# Antibody Fv mutations against a bacterial Gfo/Idh/MocA-like oxidoreductase domain protein

The target was a bacterial Gfo/Idh/MocA-like oxidoreductase N-terminal domain-containing protein.

Target sequence: MRKITILMIGLGRIGGKFYEQFTQMNSENIEIIGISEPNRDNPLLDDAQDRGIPNFPDFEEALDQFGSEIDIIMDTSNRAELKQAIRQALQERKNQHTVLVPMVVDYLMWYLLPGSEAIPQSHHENIGY

Starting Fv, with the heavy chain (HC) and light chain (LC) each numbered sequentially: VH: EVQLVESGPSLVKPSQTLSLTCSVTGDSVTNDYWNWIRKFPGNKLEFMGYINSDGHTKYKPSLKSRISITRDTSKNQYFLQLNSVTAEDTATYYCARFGGPRRRDRTPNSYWGQGTSVTVSS VL: DIQMTQTTSSLSASLGDGITISCRASQDISKYLNWYQQKPDGTVKLLIYYASRLASGVPSRFSGSGSGTDYSLTISNLEQEDIATYFCQQFLLASHTFGGGTKLEIK

All structures and binding outcomes described here were computed, not measured.

## CDR-H3 and CDR-L3 along target Gly52 to Phe56

Round 1 made HC p.Arg104Lys in CDR-H3, where the arginine lay against target Gly52. The mutation was predicted to be deleterious, and the starting design remained the running best. Lysine held no steady contact with the target. Since the positive charge was preserved, the position probably depended on arginine's longer reach or its flat guanidinium group, which can rest on the exposed backbone of a glycine.

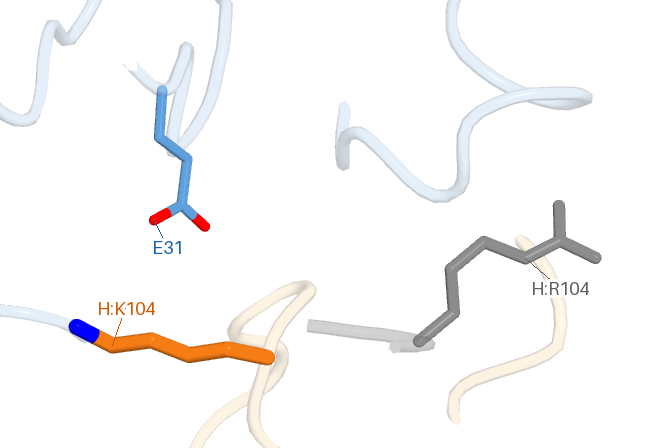
HC p.Arg104Lys near target Glu31, with the old binder laid onto the new pose, the old side chain in gray, the new one in orange and the target in blue. These views use one predicted model apiece and draw its polar contacts as dashes; the description keeps to bonds found in a majority of the models.

Round 2 tested LC p.Leu92Phe in CDR-L3, replacing a leucine that packed against target Pro54 and Phe56. This variant was predicted to bind more weakly and was dropped. Phenylalanine made neither packing contact, although its backbone hydrogen-bonded to target Gln65, and HC Tyr33 picked up packing with target Asp64. The rigid ring apparently could not settle onto the small hydrophobic patch that suited a branched aliphatic side chain.

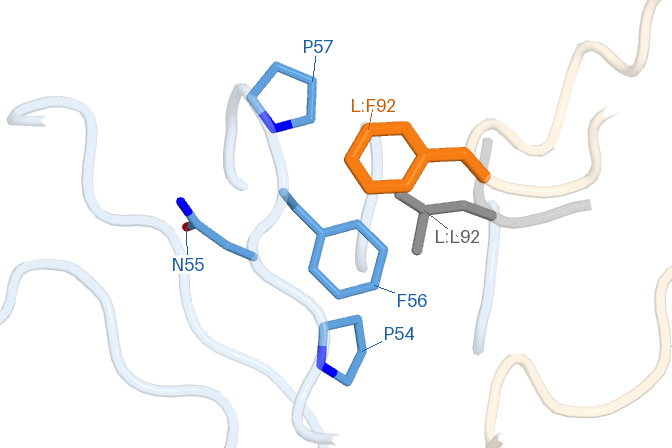
LC p.Leu92Phe beside target Pro54, Asn55, Phe56 and Pro57.

## CDR-H2, CDR-H3 and CDR-L1 across the site

In round 3, HC p.His56Tyr changed a CDR-H2 histidine that rested on target Arg93. The result was a predicted gain, and the variant became the running best. Tyrosine kept the Arg93 contact and also reached target Glu92, so its larger ring plausibly covered these helical residues better.

The rest of the interface shifted too. HC Tyr33 gained packing with target Asp64 and Gln65, and HC Pro101 with target Pro54. Meanwhile HC Lys58 lost its salt bridge to target Glu61, and LC Leu92 came away from Pro54. The benefit may therefore have included a better overall seating of the Fv.

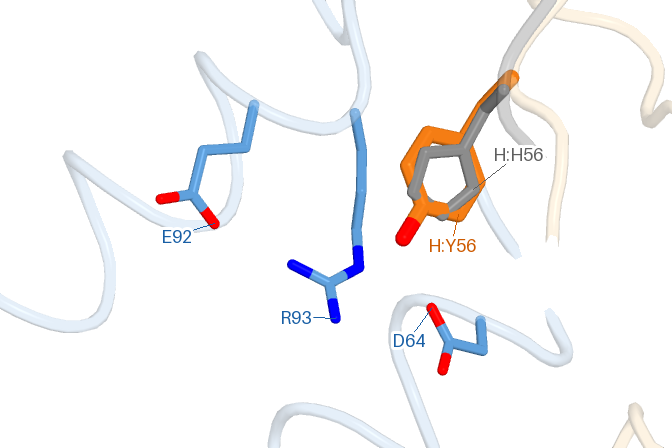
HC p.His56Tyr with target Asp64, Glu92 and Arg93.

Round 4 introduced HC p.Gly100Trp at a CDR-H3 glycine that only grazed target Gln65. The predicted loss was large, and the running best stood. Tryptophan found no stable partner, and the neighboring HC Pro101 lost its packing with target Pro54, Gln65 and Phe66. A new hydrogen bond from LC His96 to Gln65 did not make up for this. A bulky, rigid ring here probably pushed the loop off the surface.

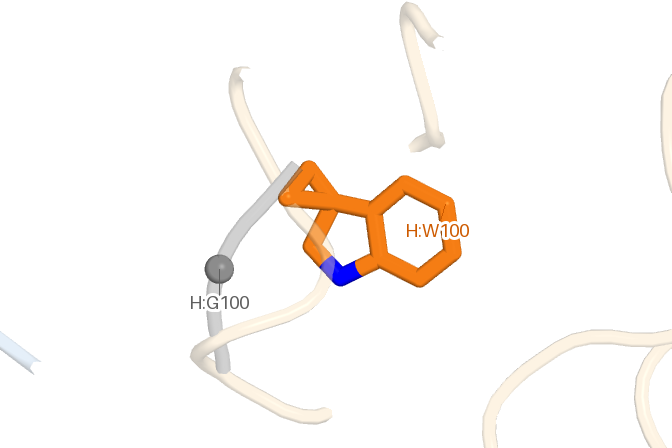
HC p.Gly100Trp, with the old binder laid onto the new pose and no target residue close enough to draw.

Round 5 moved to CDR-L1 with LC p.Ser30Gln, at a serine that had only marginal contact with target Gln49. The mutation was predicted to be beneficial and joined HC Tyr56 in the running best. Glutamine packed against target Asn55 and hydrogen-bonded to its backbone. The longer side chain likely carried an amide across a gap that serine could not span.

Elsewhere, HC Arg104 gained a hydrogen bond to the backbone of target Asp50. HC Lys58 also came close to the like-charged target Arg93, a potentially unfavorable pairing that did not prevent the predicted gain.

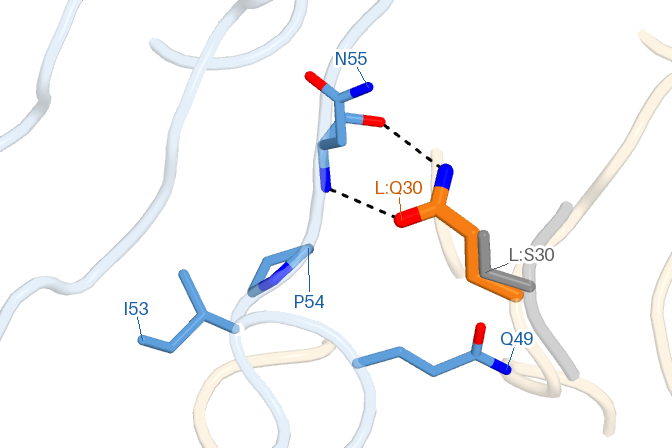
LC p.Ser30Gln among target Gln49, Ile53, Pro54 and Asn55.

For round 6, HC p.Asp54Asn removed the charge from a CDR-H2 aspartate that hydrogen-bonded to target Ser68. It was predicted to be neutral and was not carried forward. Asparagine preserved the hydrogen bond and added packing against target Lys94, while HC Arg103 no longer sat near the like-charged target Lys3. The negative charge at this position seemed to matter little, despite the basic target residues nearby.

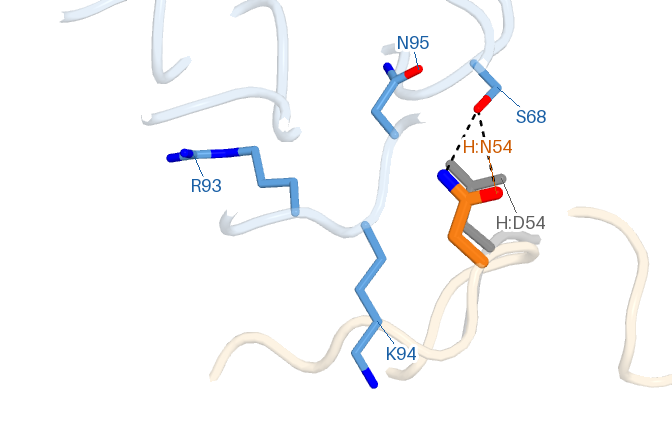
HC p.Asp54Asn with target Ser68, Arg93, Lys94 and Asn95.

Round 7 tried HC p.Gly100Arg, again at the glycine that just brushed target Gln65. The variant was predicted to bind more tightly and took over as the running best. Arginine formed a salt bridge with target Glu69 and a hydrogen bond to the Gln65 backbone. HC Tyr33 also gained a hydrogen bond to that backbone, and LC Leu92 and LC Leu93 gained packing with target Phe56 and Pro57, respectively.

Set beside round 4, this suggested that size alone had not been the trouble with tryptophan. A slender, flexible side chain could apparently find a route to the acidic residue and offer hydrogen-bond donors on the way.

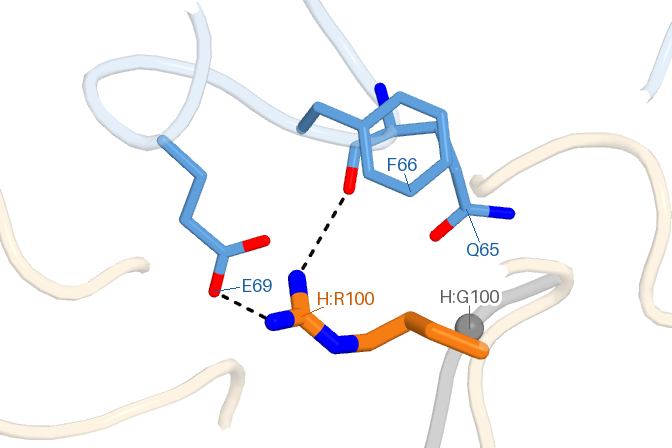
HC p.Gly100Arg with target Gln65, Phe66 and Glu69.

Round 8 applied HC p.Asp54Gly, removing the side chain that hydrogen-bonded to target Ser68. This was predicted to be harmless but brought no gain, so the aspartate stayed. Glycine made no lasting contact with the target. Together with round 6, the result implied that neither the charge nor the hydrogen bond contributed much, perhaps because water can readily replace such a polar contact.

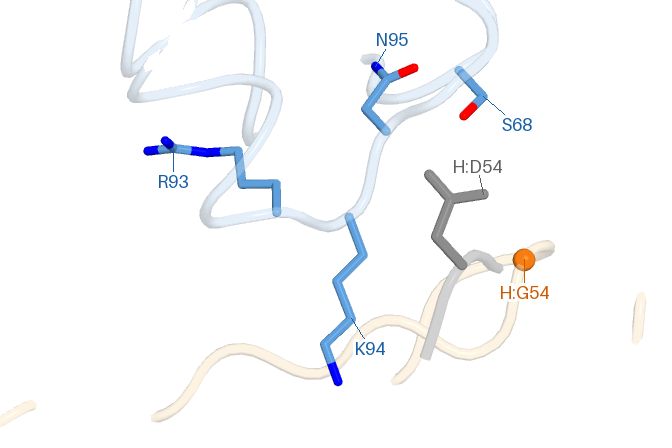
HC p.Asp54Gly near target Ser68, Arg93, Lys94 and Asn95.

## CDR-L1 at target Gly52 and Pro54

Round 9 made LC p.Tyr32Met. The tyrosine had packed against target Pro54 and hydrogen-bonded to the backbone of target Gly52. The mutation was predicted to be harmful and was set aside. Methionine still touched Pro54, but the hydrogen bond was gone and HC Arg104 lost its own packing on Gly52. Aromatic rings stack well against proline, and a flexible thioether was probably a poor substitute for both the ring and its hydroxyl.

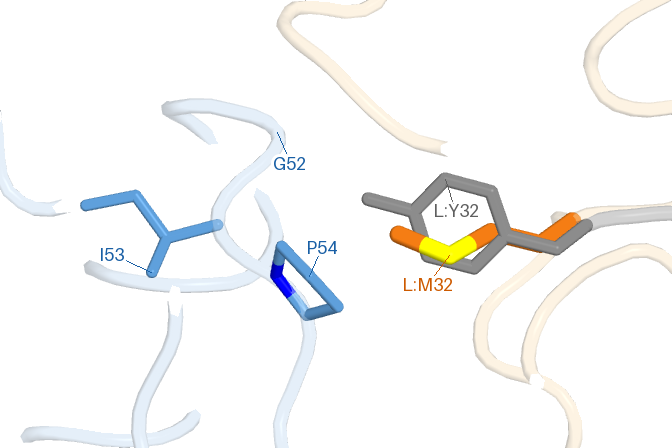
LC p.Tyr32Met against target Gly52, Ile53 and Pro54.

Round 10 tested LC p.Tyr32Arg at the same tyrosine, with its contacts to target Gly52 and Pro54. This design was also predicted to bind worse than the running best, and tyrosine was retained. Arginine reproduced both local contacts, yet the heavy chain's hold changed. HC Tyr33 lost its packing and hydrogen bond with target Gln65, and HC Tyr50 lost its hydrogen bond to the backbone of target Asp64.

New hydrogen bonds to Gln65 from the LC Ala94 backbone and LC His96 did not compensate, nor did packing between HC Asp54 and target Lys94. A hydrogen bond to Gly52 was thus not sufficient. The two substitutions together suggested that the aromatic ring itself helped to position the Fv.

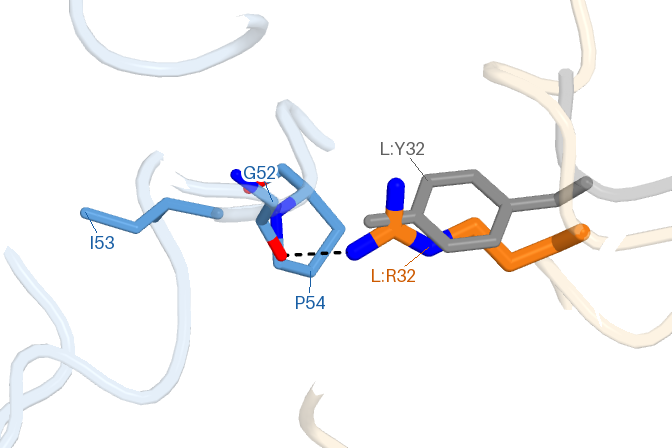
LC p.Tyr32Arg against target Gly52, Ile53 and Pro54.

## The heavy-chain loops from target Asp64 to Lys94

In round 11, HC p.Gly55Glu added an acidic side chain at a CDR-H2 position with no steady target contact. Predicted binding was essentially unchanged, and the mutation was not kept. Glutamate only skimmed target Lys94, and HC Arg104 lost its packing on target Gly52. The new charge probably remained too exposed to solvent to form a useful ion pair.

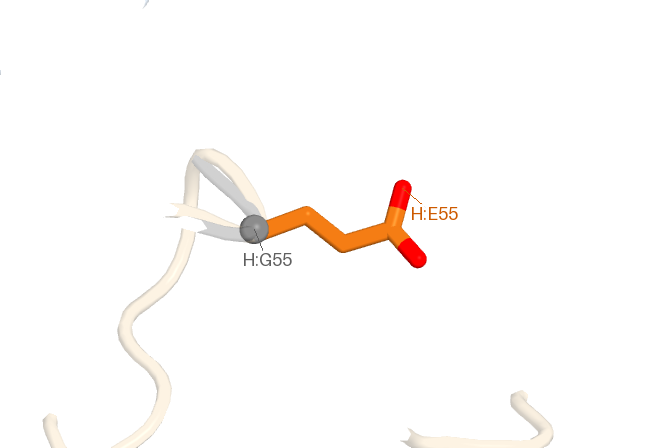
HC p.Gly55Glu, with no target residue close enough to draw.

Round 12 examined HC p.Tyr33Ser in CDR-H1. This tyrosine had hydrogen-bonded to the backbone of target Asp64, Gln65 and Gly67 and packed against Asp64 and Gln65. The mutation was predicted to be neutral, leaving the running best as it was. Serine kept none of those interactions, and the only addition was packing between HC Arg100 and target Phe66. The contacts did not explain why so much could be removed at no clear predicted cost.

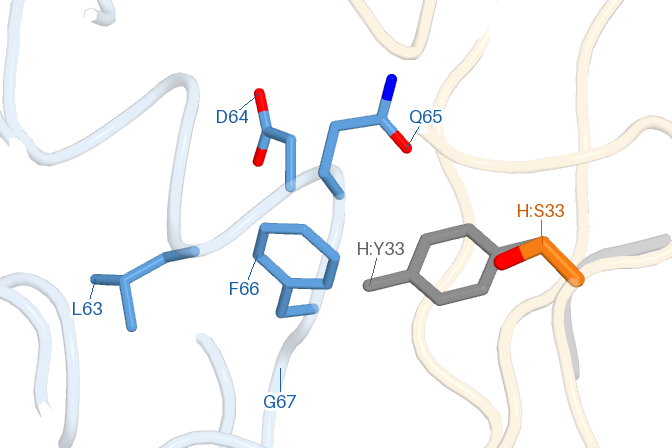
HC p.Tyr33Ser beside target Leu63, Asp64, Gln65, Phe66 and Gly67.

Round 13 made HC p.Arg100Tyr, replacing the arginine that paired with target Glu69 and hydrogen-bonded to the backbone of target Gln65. The variant was predicted to bind far worse and was discarded. Tyrosine had no steady contact, HC Pro101 again came away from target Pro54, Gln65 and Phe66, and HC Arg104 ended up near the like-charged target Lys3. The resemblance to round 4 suggested that an aromatic ring here dislodged CDR-H3, this time with the loss of a salt bridge as well.

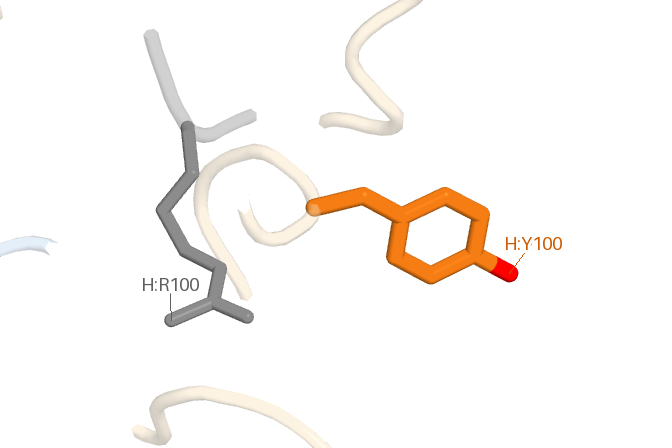
HC p.Arg100Tyr, with the old binder laid onto the new pose and no target residue close enough to draw.

Round 14 tested HC p.Arg102Tyr in CDR-H3. The arginine had formed salt bridges with target Glu31 and Glu69 while packing against target Ile33 and Phe66. The mutation was predicted to be strongly deleterious, so arginine stayed. Tyrosine retained only the Phe66 contact. HC Asp32 now sat close to the like-charged Glu69, and HC Tyr33 lost its packing with target Asp64 and Gln65.

Other shifts did not offset this: HC Asp54 reached target Lys94, LC His96 hydrogen-bonded to Gln65, and HC Lys58 moved away from target Arg93. Arginine probably suited this spot because its aliphatic stem could lie on the hydrophobic residues while its charged tip engaged the glutamates.

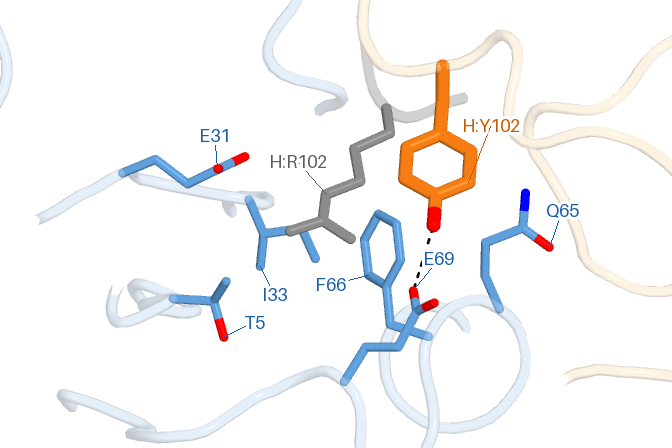
HC p.Arg102Tyr among target Thr5, Glu31, Ile33, Gln65, Phe66 and Glu69.

## The resulting Fv and what the target favored

The best design overall came from round 7 and carried HC p.His56Tyr + HC p.Gly100Arg + LC p.Ser30Gln. It was predicted to bind far better than the starting Fv, with a confidently modelled interface.

Its sequence was: VH: EVQLVESGPSLVKPSQTLSLTCSVTGDSVTNDYWNWIRKFPGNKLEFMGYINSDGYTKYKPSLKSRISITRDTSKNQYFLQLNSVTAEDTATYYCARFGRPRRRDRTPNSYWGQGTSVTVSS VL: DIQMTQTTSSLSASLGDGITISCRASQDIQKYLNWYQQKPDGTVKLLIYYASRLASGVPSRFSGSGSGTDYSLTISNLEQEDIATYFCQQFLLASHTFGGGTKLEIK

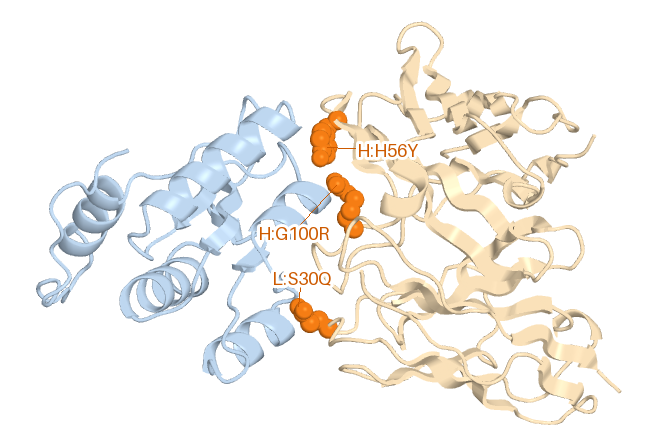
The whole final complex, with the target in pale blue, the binder in pale orange and the side chains that differ from the start as orange spheres.

The predictions most strongly favored an arginine-rich CDR-H3. HC Arg100 and HC Arg102 engaged target Glu69, with Arg102 also reaching target Glu31, and HC Pro101 lay between them on target Pro54, Gln65 and Phe66. At HC 104, arginine was preferred to lysine for reaching target Asp50 and Gly52.

Along the target loop from Gly52 to Pro57, the predictions favored a long amide at LC 30, tyrosine at LC 32 and leucine over phenylalanine at LC 92. Against target Arg93, they preferred tyrosine to histidine at HC 56. HC Tyr50, HC Lys58, LC Phe91, LC Leu93 and LC Ala94 contacted the target around the Glu61 to Gln65 helix but were never mutated, so their importance remained untested.

HC 33, 54 and 55 tolerated the substitutions tried without a predicted benefit, so a visible contact did not always mark an essential residue. The predictions argued against trading away the ring of LC Tyr32 and, above all, against aromatic side chains at HC 100 or HC 102, where they favored a long, flexible, positively charged residue facing the target's glutamates.